Biochemist: The target is heme oxygenase from Sphingobacteriaceae, an enzyme that opens the heme ring. Its sequence is: MLSKIIKEETKASHQRLEGNMVRIIKKIKTEAEYATFLKSFYAYFNAVEQETGKFINAEILPDKALRRDSTYLLRDIQTLGFDLNDLPPAEAPKVENTLQALSSFYVLEGSIMGGPYIVQMLKKNGISKGFSFFEGYGDQSEEMWKKYTDVLNKFASDPSQEKSAIDIANQTFDNFEEVFMAEKLK

The starting design is a 94-residue minibinder: SPFGLPIRLTKELFKAIEPDIESPEDRRRYEIMKRRFEEATRLHEGIKDEDERFELGSKFGRLLLDKLAKLADKLATDEDIEELERMYERVRSQ

Modelled complex:
């Protein structure tokens, strides 16, 4: 199944991103610092959603309207009293077909599964609001992930497309990490 | 780590909570939760079926997170530990 192969072949990129996020989250002590973190998520999720949205619609992913998107991040930023000024640069990998789009969106759906843990870490640091994005799907999380990977695997019928799907998923992880690295250079 | 049980994030959450443990009862609850997390992680990594590994890991992880949140707020009870133990037994017995 392609979803298993992507998980295995993107493990290093995933672990690097997760490590960098944890280091940033541990340093967040103010609502302004949290809003800056959310802006990085917003800038990147919005860019990936725009690119993958060329191919992913309700025929391809019937529950798309139920899935979280960057509007949740905007809402959280606004709840903290901030706006979308000073967004970091963010660039989504270009996708050319449905499988590539699903392989890129896989990273967004997978990378937010840790969100409830992020919420608890932020609460320990004194952050008390702005969690609509990270709260996740609750007891629906297993079902939502299974349904997503079933769709991905359905479109993985052509083995010749496997390498590009893996490459797109890795590039999606790497570009996500770059958003946070650009902010650190400031 | 698989998308079912976020091992790194869970370890970081335990580290974040530990300094705030004040009572002997909460220290005992913390140590039980931590031990069951470590044991479940080892058992979970040995599950060959990917769907089963994800399902059990995710369910155990969500329950553990709920109980850690209660512990962090000083609201955990022995009943919370008993519920976690029952879920752990499901992981172990599979």
């Amino acid at each position: 199944m392609l979803s298993k192969i992507i998980k295995e072949e993107t493990k290093a990129s995933h672990q690097r991103l997760e490590g960098n996020m944890v280091r940033i989250i541990k340093k967040i002590k103010t609502e302004a610092e949290y809003a800056t973190f959310l802006k990085s998520f917003y800038a990147y999720f919005n860019a990936v959603e725009q690119e993958t949205g060329k191919f992913i619609n309700a025929e391809i992913l019937p529950d798309k309207a139920l899935r979280r998107d960057s509007t949740y991040l905007l809402r959280d930023i606004q709840t903290l009293g901030f706006d979308l000024n000073d967004l970091p640069p963010a660039e989504a990998p270009k996708v050319e077909n449905t499988l590539q789009a699903l392989s890129s969106f896989y990273v967004l759906e997978g990378s937010i599964m840790g969100g409830p843990y992020i919420v608890q870490m932020l609460k320990k640091n004194g952050i008390s609001k702005g969690f609509s994005f990270f709260e996740g799907y609750g007891d629906q999380s297993e079902e939502m992930w299974k349904k997503y990977t079933d769709v991905l695997n359905k479109f993985a019928s052509d083995p010749s497309q496997e390498k590009s799907a893996i490459d797109i998923a890795n590039q999606t992880f790497d570009n996500f990490e770059e958003v946070f690295m650009a902010e650190k250079l400031k | 780590s698989p998308f079912g049980l976020p091992i790194r994030l869970t370890k970081e959450l335990f580290k974040a909570i530990e300094p705030d443990i004040e009572s002997p009862e909460d220290r005992r609850r913390y140590e039980i939760m931590k031990r069951r997390f470590e044991e479940a992680t080892r058992l979970h990594e040995g599950i060959k079926d990917e769907d089963e590994r994800f399902e059990l890991g995710s369910k155990f992880g969500r329950l553990l997170l709920d109980k850690l949140a209660k512990l962090a707020d000083k609201l955990a009870t022995d009943e919370d530990i008993e519920e976690l133990e029952r879920m752990y037994e499901r992981v172990r017995s599979q």

Where on the target does it sit?

Structural biologist: On a mostly helical site formed by target residues from K7 to K26, Y106 to K124 and G138 to K146, which the binder meets with helices 1 and 3. All structures and effects on binding here are computed, so they are plausible guesses and not measurements. Each step mutates the best design so far, called the reference, and is compared with it.

Biochemist: What does P6I, in helix 1, do?

Structural biologist: The modelled interface improves, and this becomes the reference. Proline touches target Y117, while isoleucine also reaches M113. Nearby, binder S1 and L5 gain backbone hydrogen bonds to target H14 and E18. Proline lacks an amide hydrogen, so replacing it may let the start of the helix settle better.

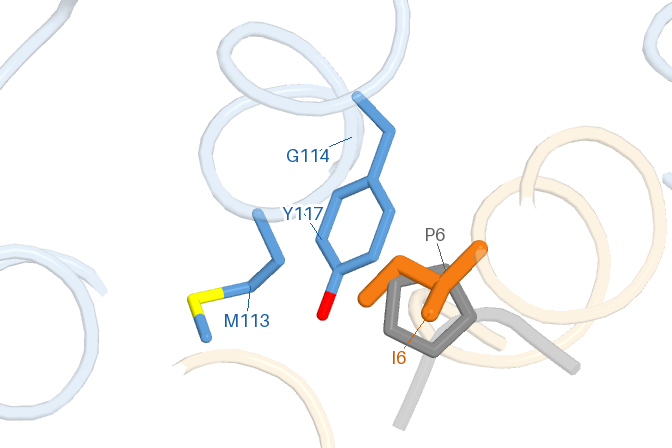
P6I with target M113, G114 and Y117, showing the old side chain in gray, the new one in orange and target residues in blue. Throughout, dashed lines are the polar contacts of just the one model drawn; some don't hold up in repeat predictions, and the text doesn't count them.

Biochemist: And P2M with L5F, near the start of that helix?

Structural biologist: Predicted binding is essentially unchanged, so neither is kept. Methionine adds target W145 to proline's contact with M113, and phenylalanine extends from target E18 to M21, V22, G114 and I118. However, the backbone hydrogen bonds just gained disappear, as does the salt bridge from binder R8 to target E18. The nonpolar gains and polar losses may cancel.

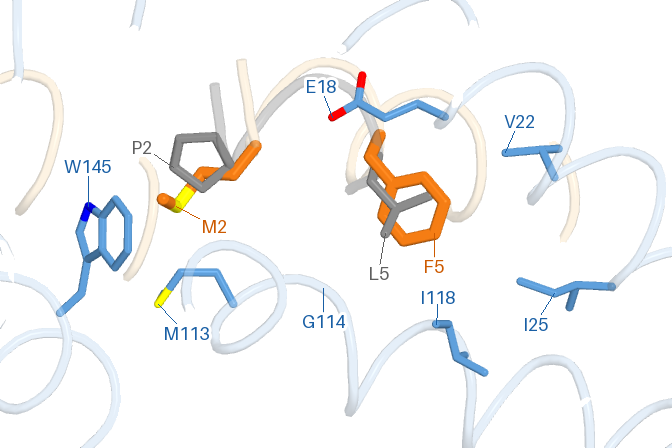
P2M and L5F with target E18, V22, M113, I118 and W145.

Biochemist: What about L13Y, further along helix 1?

Structural biologist: The modelled interface deteriorates sharply. Tyrosine lies against target Q120 and M121 just as leucine does, so the contacts don't explain the loss. Possibly the larger, more polar ring fits that space poorly.

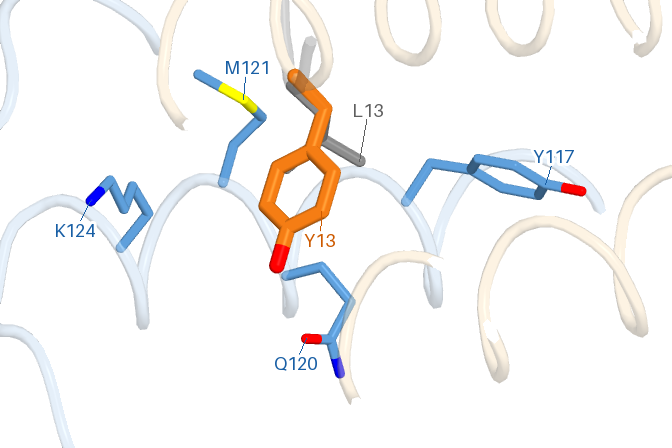
L13Y beside target Y117, Q120, M121 and K124.

Biochemist: How does the step pairing T10L in helix 1 with L65N in helix 3 fare?

Structural biologist: Predicted binding is improved, and both mutations join P6I in the reference. Threonine only grazes target Y117, whereas leucine rests against it. Binder L65 leans on target P116, Y117 and Q120; asparagine stays against Y117 and Q120, hydrogen bonds to the backbone of P116 and makes a backbone hydrogen bond with Q120. Elsewhere, binder D51 gains a salt bridge to target K146, and binder I6 loses target M113. Covering the tyrosine ring and satisfying the polar groups beside it could both help, but their shares can't be separated.

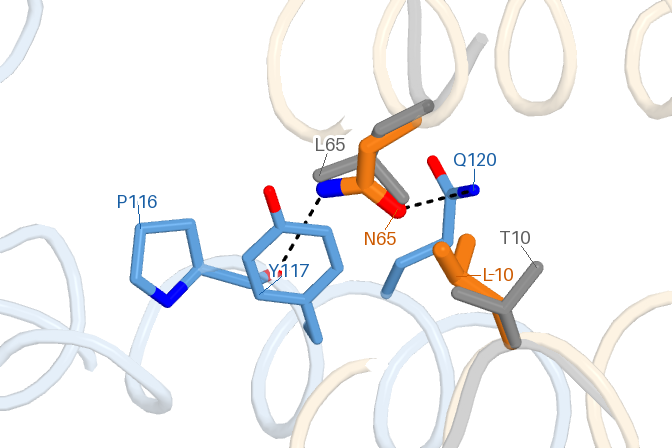
T10L and L65N around target P116, Y117 and Q120.

Biochemist: What happens with L5F alone?

Structural biologist: The modelled interface holds about level, and leucine stays. The ring spreads over target M21, V22, I25, G114 and I118, but the backbone hydrogen bond to E18 is lost again. Touching more of the target doesn't necessarily make a better design.

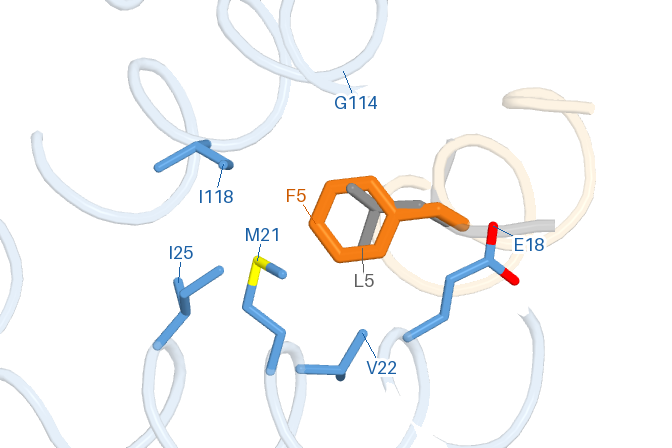
L5F among target E18, M21, V22, I25, G114 and I118.

Biochemist: And L63A in helix 3?

Structural biologist: It makes no real difference to predicted binding and isn't carried forward. Neither leucine nor alanine has a lasting contact with the target, which probably explains the tolerance.

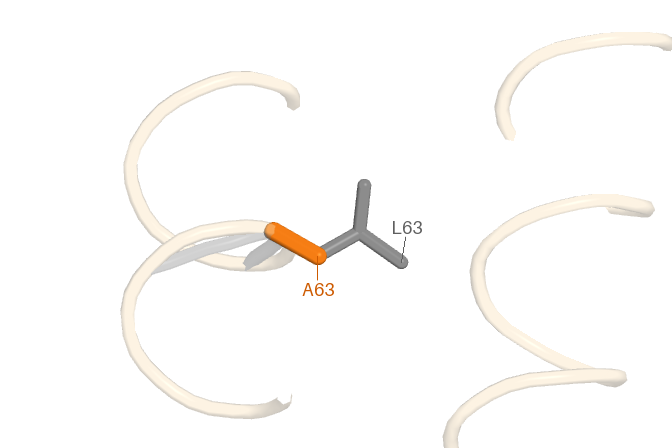
L63A, with no target residue close enough to be drawn.

Biochemist: What comes of I6F in helix 1 with D51E in helix 3?

Structural biologist: Predicted binding is reduced. Phenylalanine keeps target Y117 and adds M113 and G114. Glutamate preserves the salt bridge to target K146 but comes close to the like charge of D150, and the bridge to target K7 shifts from binder E50 to D49. Crowding by the ring or repulsion between the acids could be responsible.

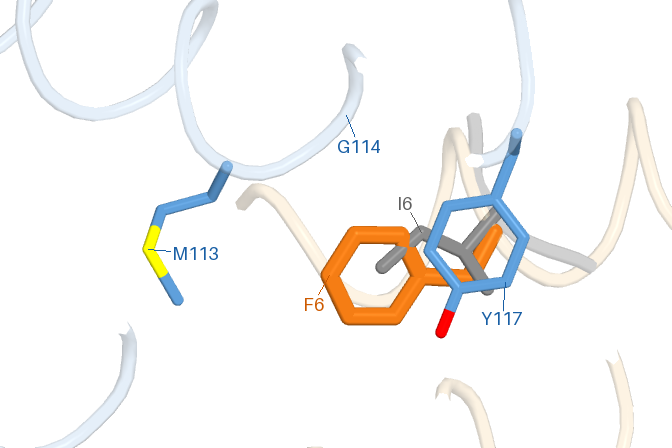
I6F next to target M113, G114 and Y117.

Biochemist: How about G4H in helix 1 with R62F in helix 3?

Structural biologist: There is a large drop in predicted binding. Glycine hardly reaches target E18, while histidine hydrogen bonds to it and touches Q15. Phenylalanine retains the backbone hydrogen bond with target Y117, but loses arginine's salt bridge to E142 and its hydrogen bond to the G138 backbone. Binder K59 picks up a bridge to target E142. I suspect the missing arginine, though G4H may contribute.

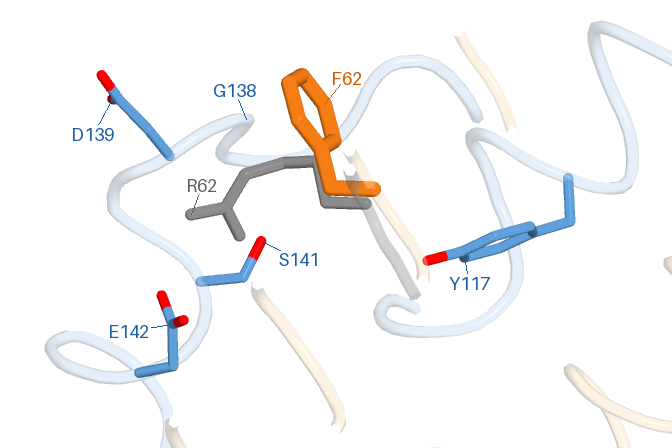
R62F with target Y117, G138, D139 and E142.

Biochemist: And R8F with D20G, both in helix 1?

Structural biologist: The modelled interface deteriorates. Arginine lies along target E18, G19 and V22, whereas phenylalanine touches only V22. Glycine gives up aspartate's salt bridge to target K124 and also tends to loosen helices. Either mutation could account for the decline.

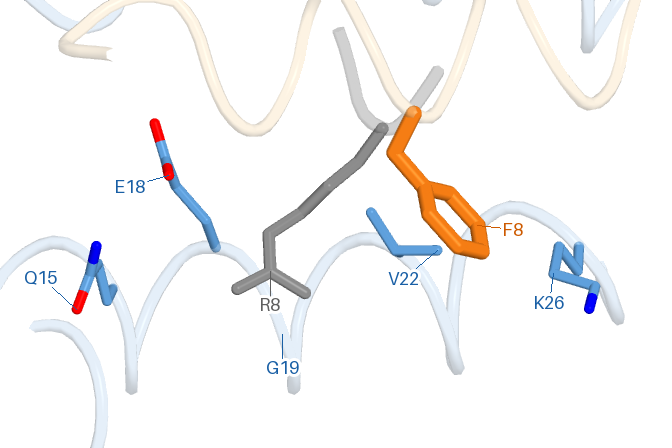
R8F near target E18, G19, V22 and K26.

Biochemist: What does A16W do in the same helix?

Structural biologist: It reduces predicted binding. Alanine sits against target K124, and tryptophan reaches M121 and N125 as well. The added contacts don't account for a loss, but a bulky ring may be awkward at this rather polar edge.

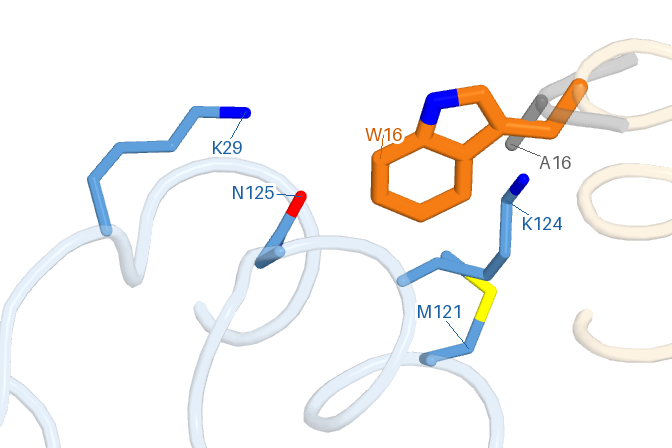
A16W with target K29, M121, K124 and N125.

Biochemist: Staying in helix 1, what about L10Q with L13I?

Structural biologist: Predicted binding falls steeply. Glutamine still touches target Y117, but offers a polar amide where leucine offers hydrocarbon. Isoleucine keeps target Q120 and M121 and adds Y117, although it branches closer to the backbone. Further off, binder D51 loses its bridge to target K146, and binder E50 switches from target K7 to K4. Polarity at position 10 and shape at 13 are both plausible causes.

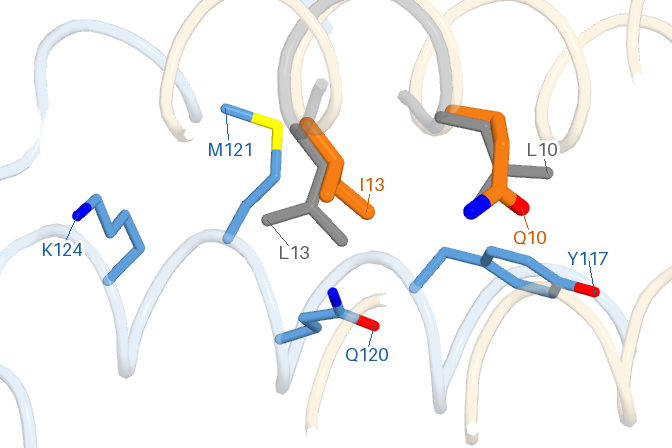
L10Q and L13I beside target Y117, Q120, M121 and K124.

Biochemist: How does E12Y in helix 1 go with S58A in helix 3?

Structural biologist: The modelled interface deteriorates badly. Tyrosine remains against target K26 and M121 but cannot form glutamate's salt bridge to K26. Alanine remains against target E142 but lacks the hydroxyl that hydrogen bonds to it. Each mutation takes a polar partner from a charged target residue, which probably matters, though this step doesn't isolate either.

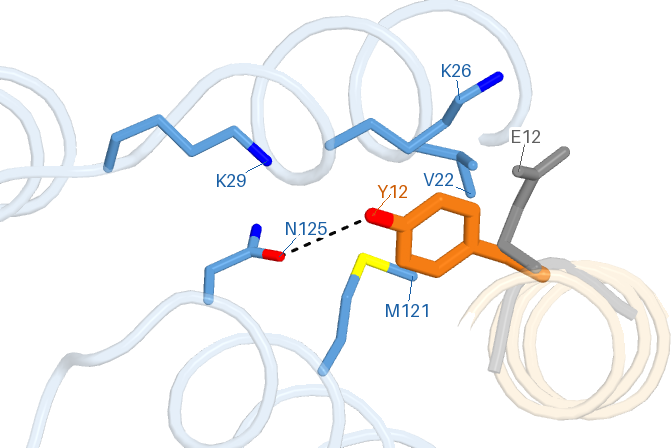
E12Y among target V22, K26, K29, M121 and N125.

Biochemist: And L9K in helix 1 with L68A in helix 3?

Structural biologist: Predicted binding is greatly reduced, and the binder can't be placed reliably, so there are no new contacts to interpret. In the reference, binder L9 nestles among target V22, Y117 and I118, while binder L68 only brushes target Q120. Putting a charge into the nonpolar patch seems the likelier cause, although L68A could affect the binder's own fold.

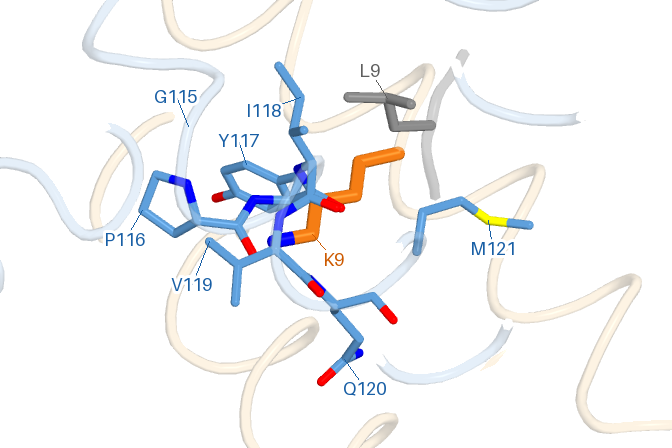
L9K, laid onto the reference's pose, with target P116, Y117, I118 and M121.

Biochemist: What is the effect of I6L with D20Q, at opposite ends of helix 1?

Structural biologist: A severe deterioration of the modelled interface. Leucine touches target Y117 as isoleucine does, and glutamine replaces the salt bridge to target K124 with a neutral hydrogen bond. Binder S1 and E50 also lose their contacts with target K7. The lost charge pairs may matter, but these modest changes don't fully explain so large a drop.

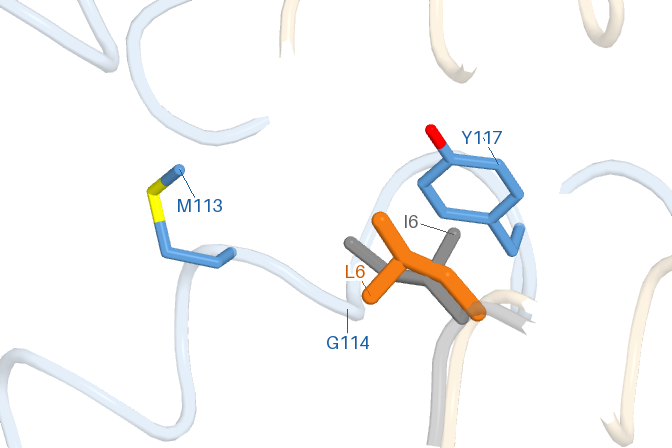
I6L with target M113, G114 and Y117.

Biochemist: What if L5F is combined with R8K, a helical turn away?

Structural biologist: Predicted binding stays about where it is, and the reference stands. Phenylalanine again covers the nonpolar patch around target V22 and I118, now with the backbone hydrogen bond to E18 intact, so losing that bond can't by itself explain every neutral L5F result. Lysine keeps target V22 but not E18 or G19, and binder D51 loses its bridge to target K146.

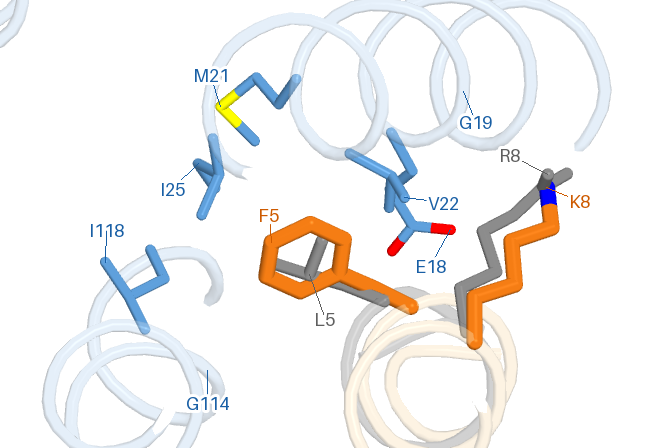
L5F and R8K with target E18, G19, M21, V22, I25 and I118.

Biochemist: And D51Y with R62E, both in helix 3?

Structural biologist: This step reduces predicted binding drastically. Tyrosine touches target K146 without aspartate's salt bridge. Glutamate keeps the backbone hydrogen bond with target Y117 but loses arginine's links to G138 and E142, and binder S58 lets go of target E142 too. An acid probably suits this acidic patch poorly. Both steps that replace binder R62 do much worse, though each includes another mutation.

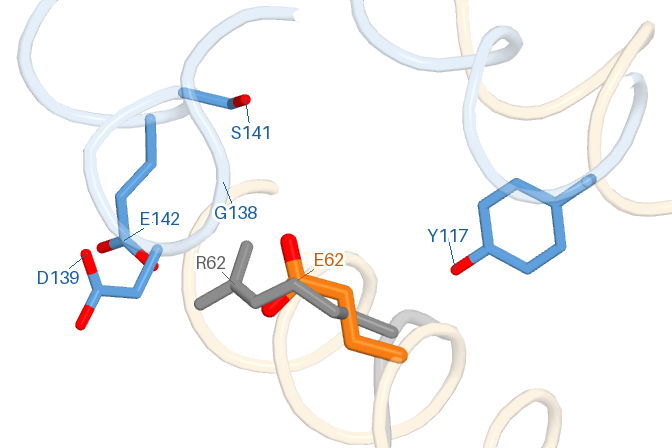
R62E near target Y117, G138, D139 and E142.

Biochemist: What about K11E in helix 1 with H44L in helix 2?

Structural biologist: The modelled interface is about as good as before, and neither is adopted. Neither position engages the target consistently, before or after. A few contacts shift elsewhere, including loss of the hydrogen bond from binder S1 to target H14, with little apparent effect.

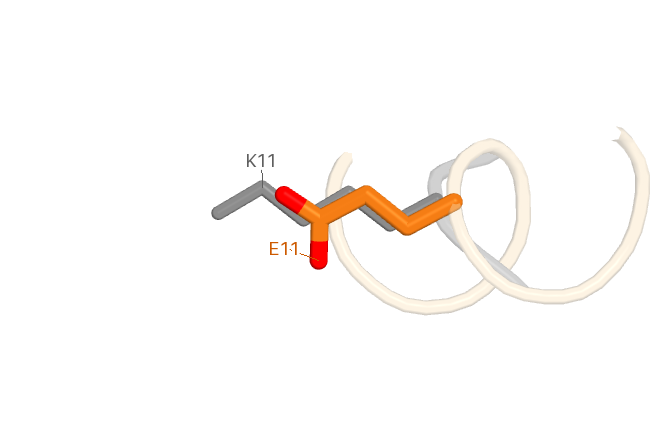
K11E, with no target residue near enough to be shown.

Biochemist: How does L9F, in helix 1, turn out?

Structural biologist: Predicted binding is much reduced. Phenylalanine retains leucine's contacts with target V22, Y117 and I118 and adds I25 and M121. No lost contact explains the result, but the mutation stands alone, so I infer that this spot is sensitive to size and shape as well as needing a nonpolar residue.

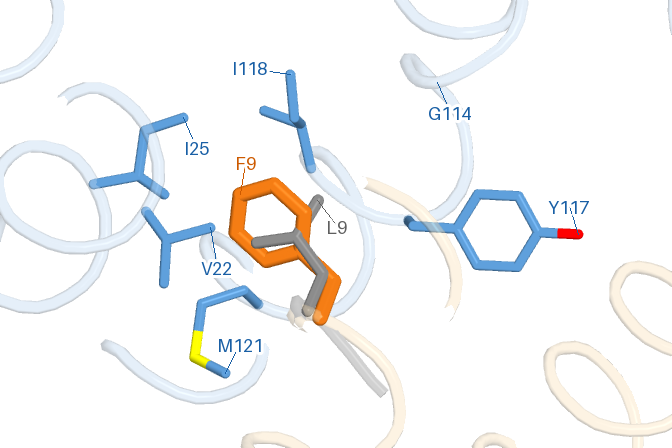
L9F among target V22, I25, Y117, I118 and M121.

Biochemist: Which design is best overall?

Structural biologist: The one carrying P6I, T10L and L65N. Its predicted binding is far better than that of the starting design, and its interface is modelled with confidence. Its sequence is: SPFGLIIRLLKELFKAIEPDIESPEDRRRYEIMKRRFEEATRLHEGIKDEDERFELGSKFGRLLNDKLAKLADKLATDEDIEELERMYERVRSQ

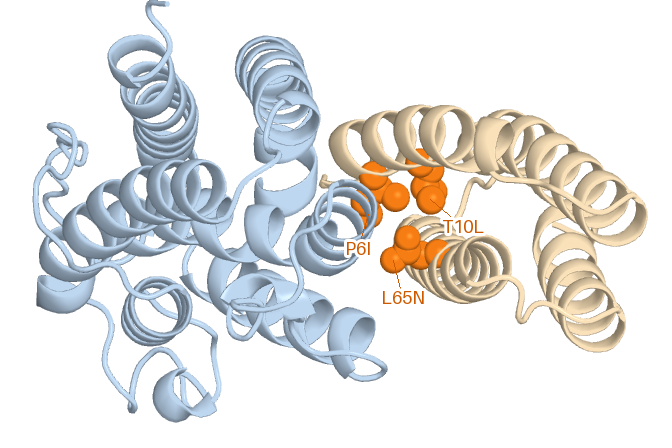
The whole final complex, with the target in pale blue, the binder in pale orange and the side chains changed by P6I, T10L and L65N as orange spheres.

Biochemist: So what does this target want from a binder?

Structural biologist: The predictions favor medium-sized aliphatic side chains along helix 1: isoleucine at 6 and leucine at 9, 10 and 13, covering target Y117 and nearby V22, I118, Q120 and M121. Alanine suits binder position 16, and asparagine at 65 supplies hydrogen bonds to target P116 and Q120.

Around that core they favor complementary polar partners, although the evidence comes from paired mutations. Binder E12, D20 and D51 pair with target K26, K124 and K146, while binder S58 and R62 hold target E142.

They disfavor aromatic rings at binder positions 9, 13 and 16, and probably a charge at 9, a polar residue at 10 or loss of those polar partners. A larger ring at 5, or changes away from the interface at 11, 44 and 63, bring no predicted gain.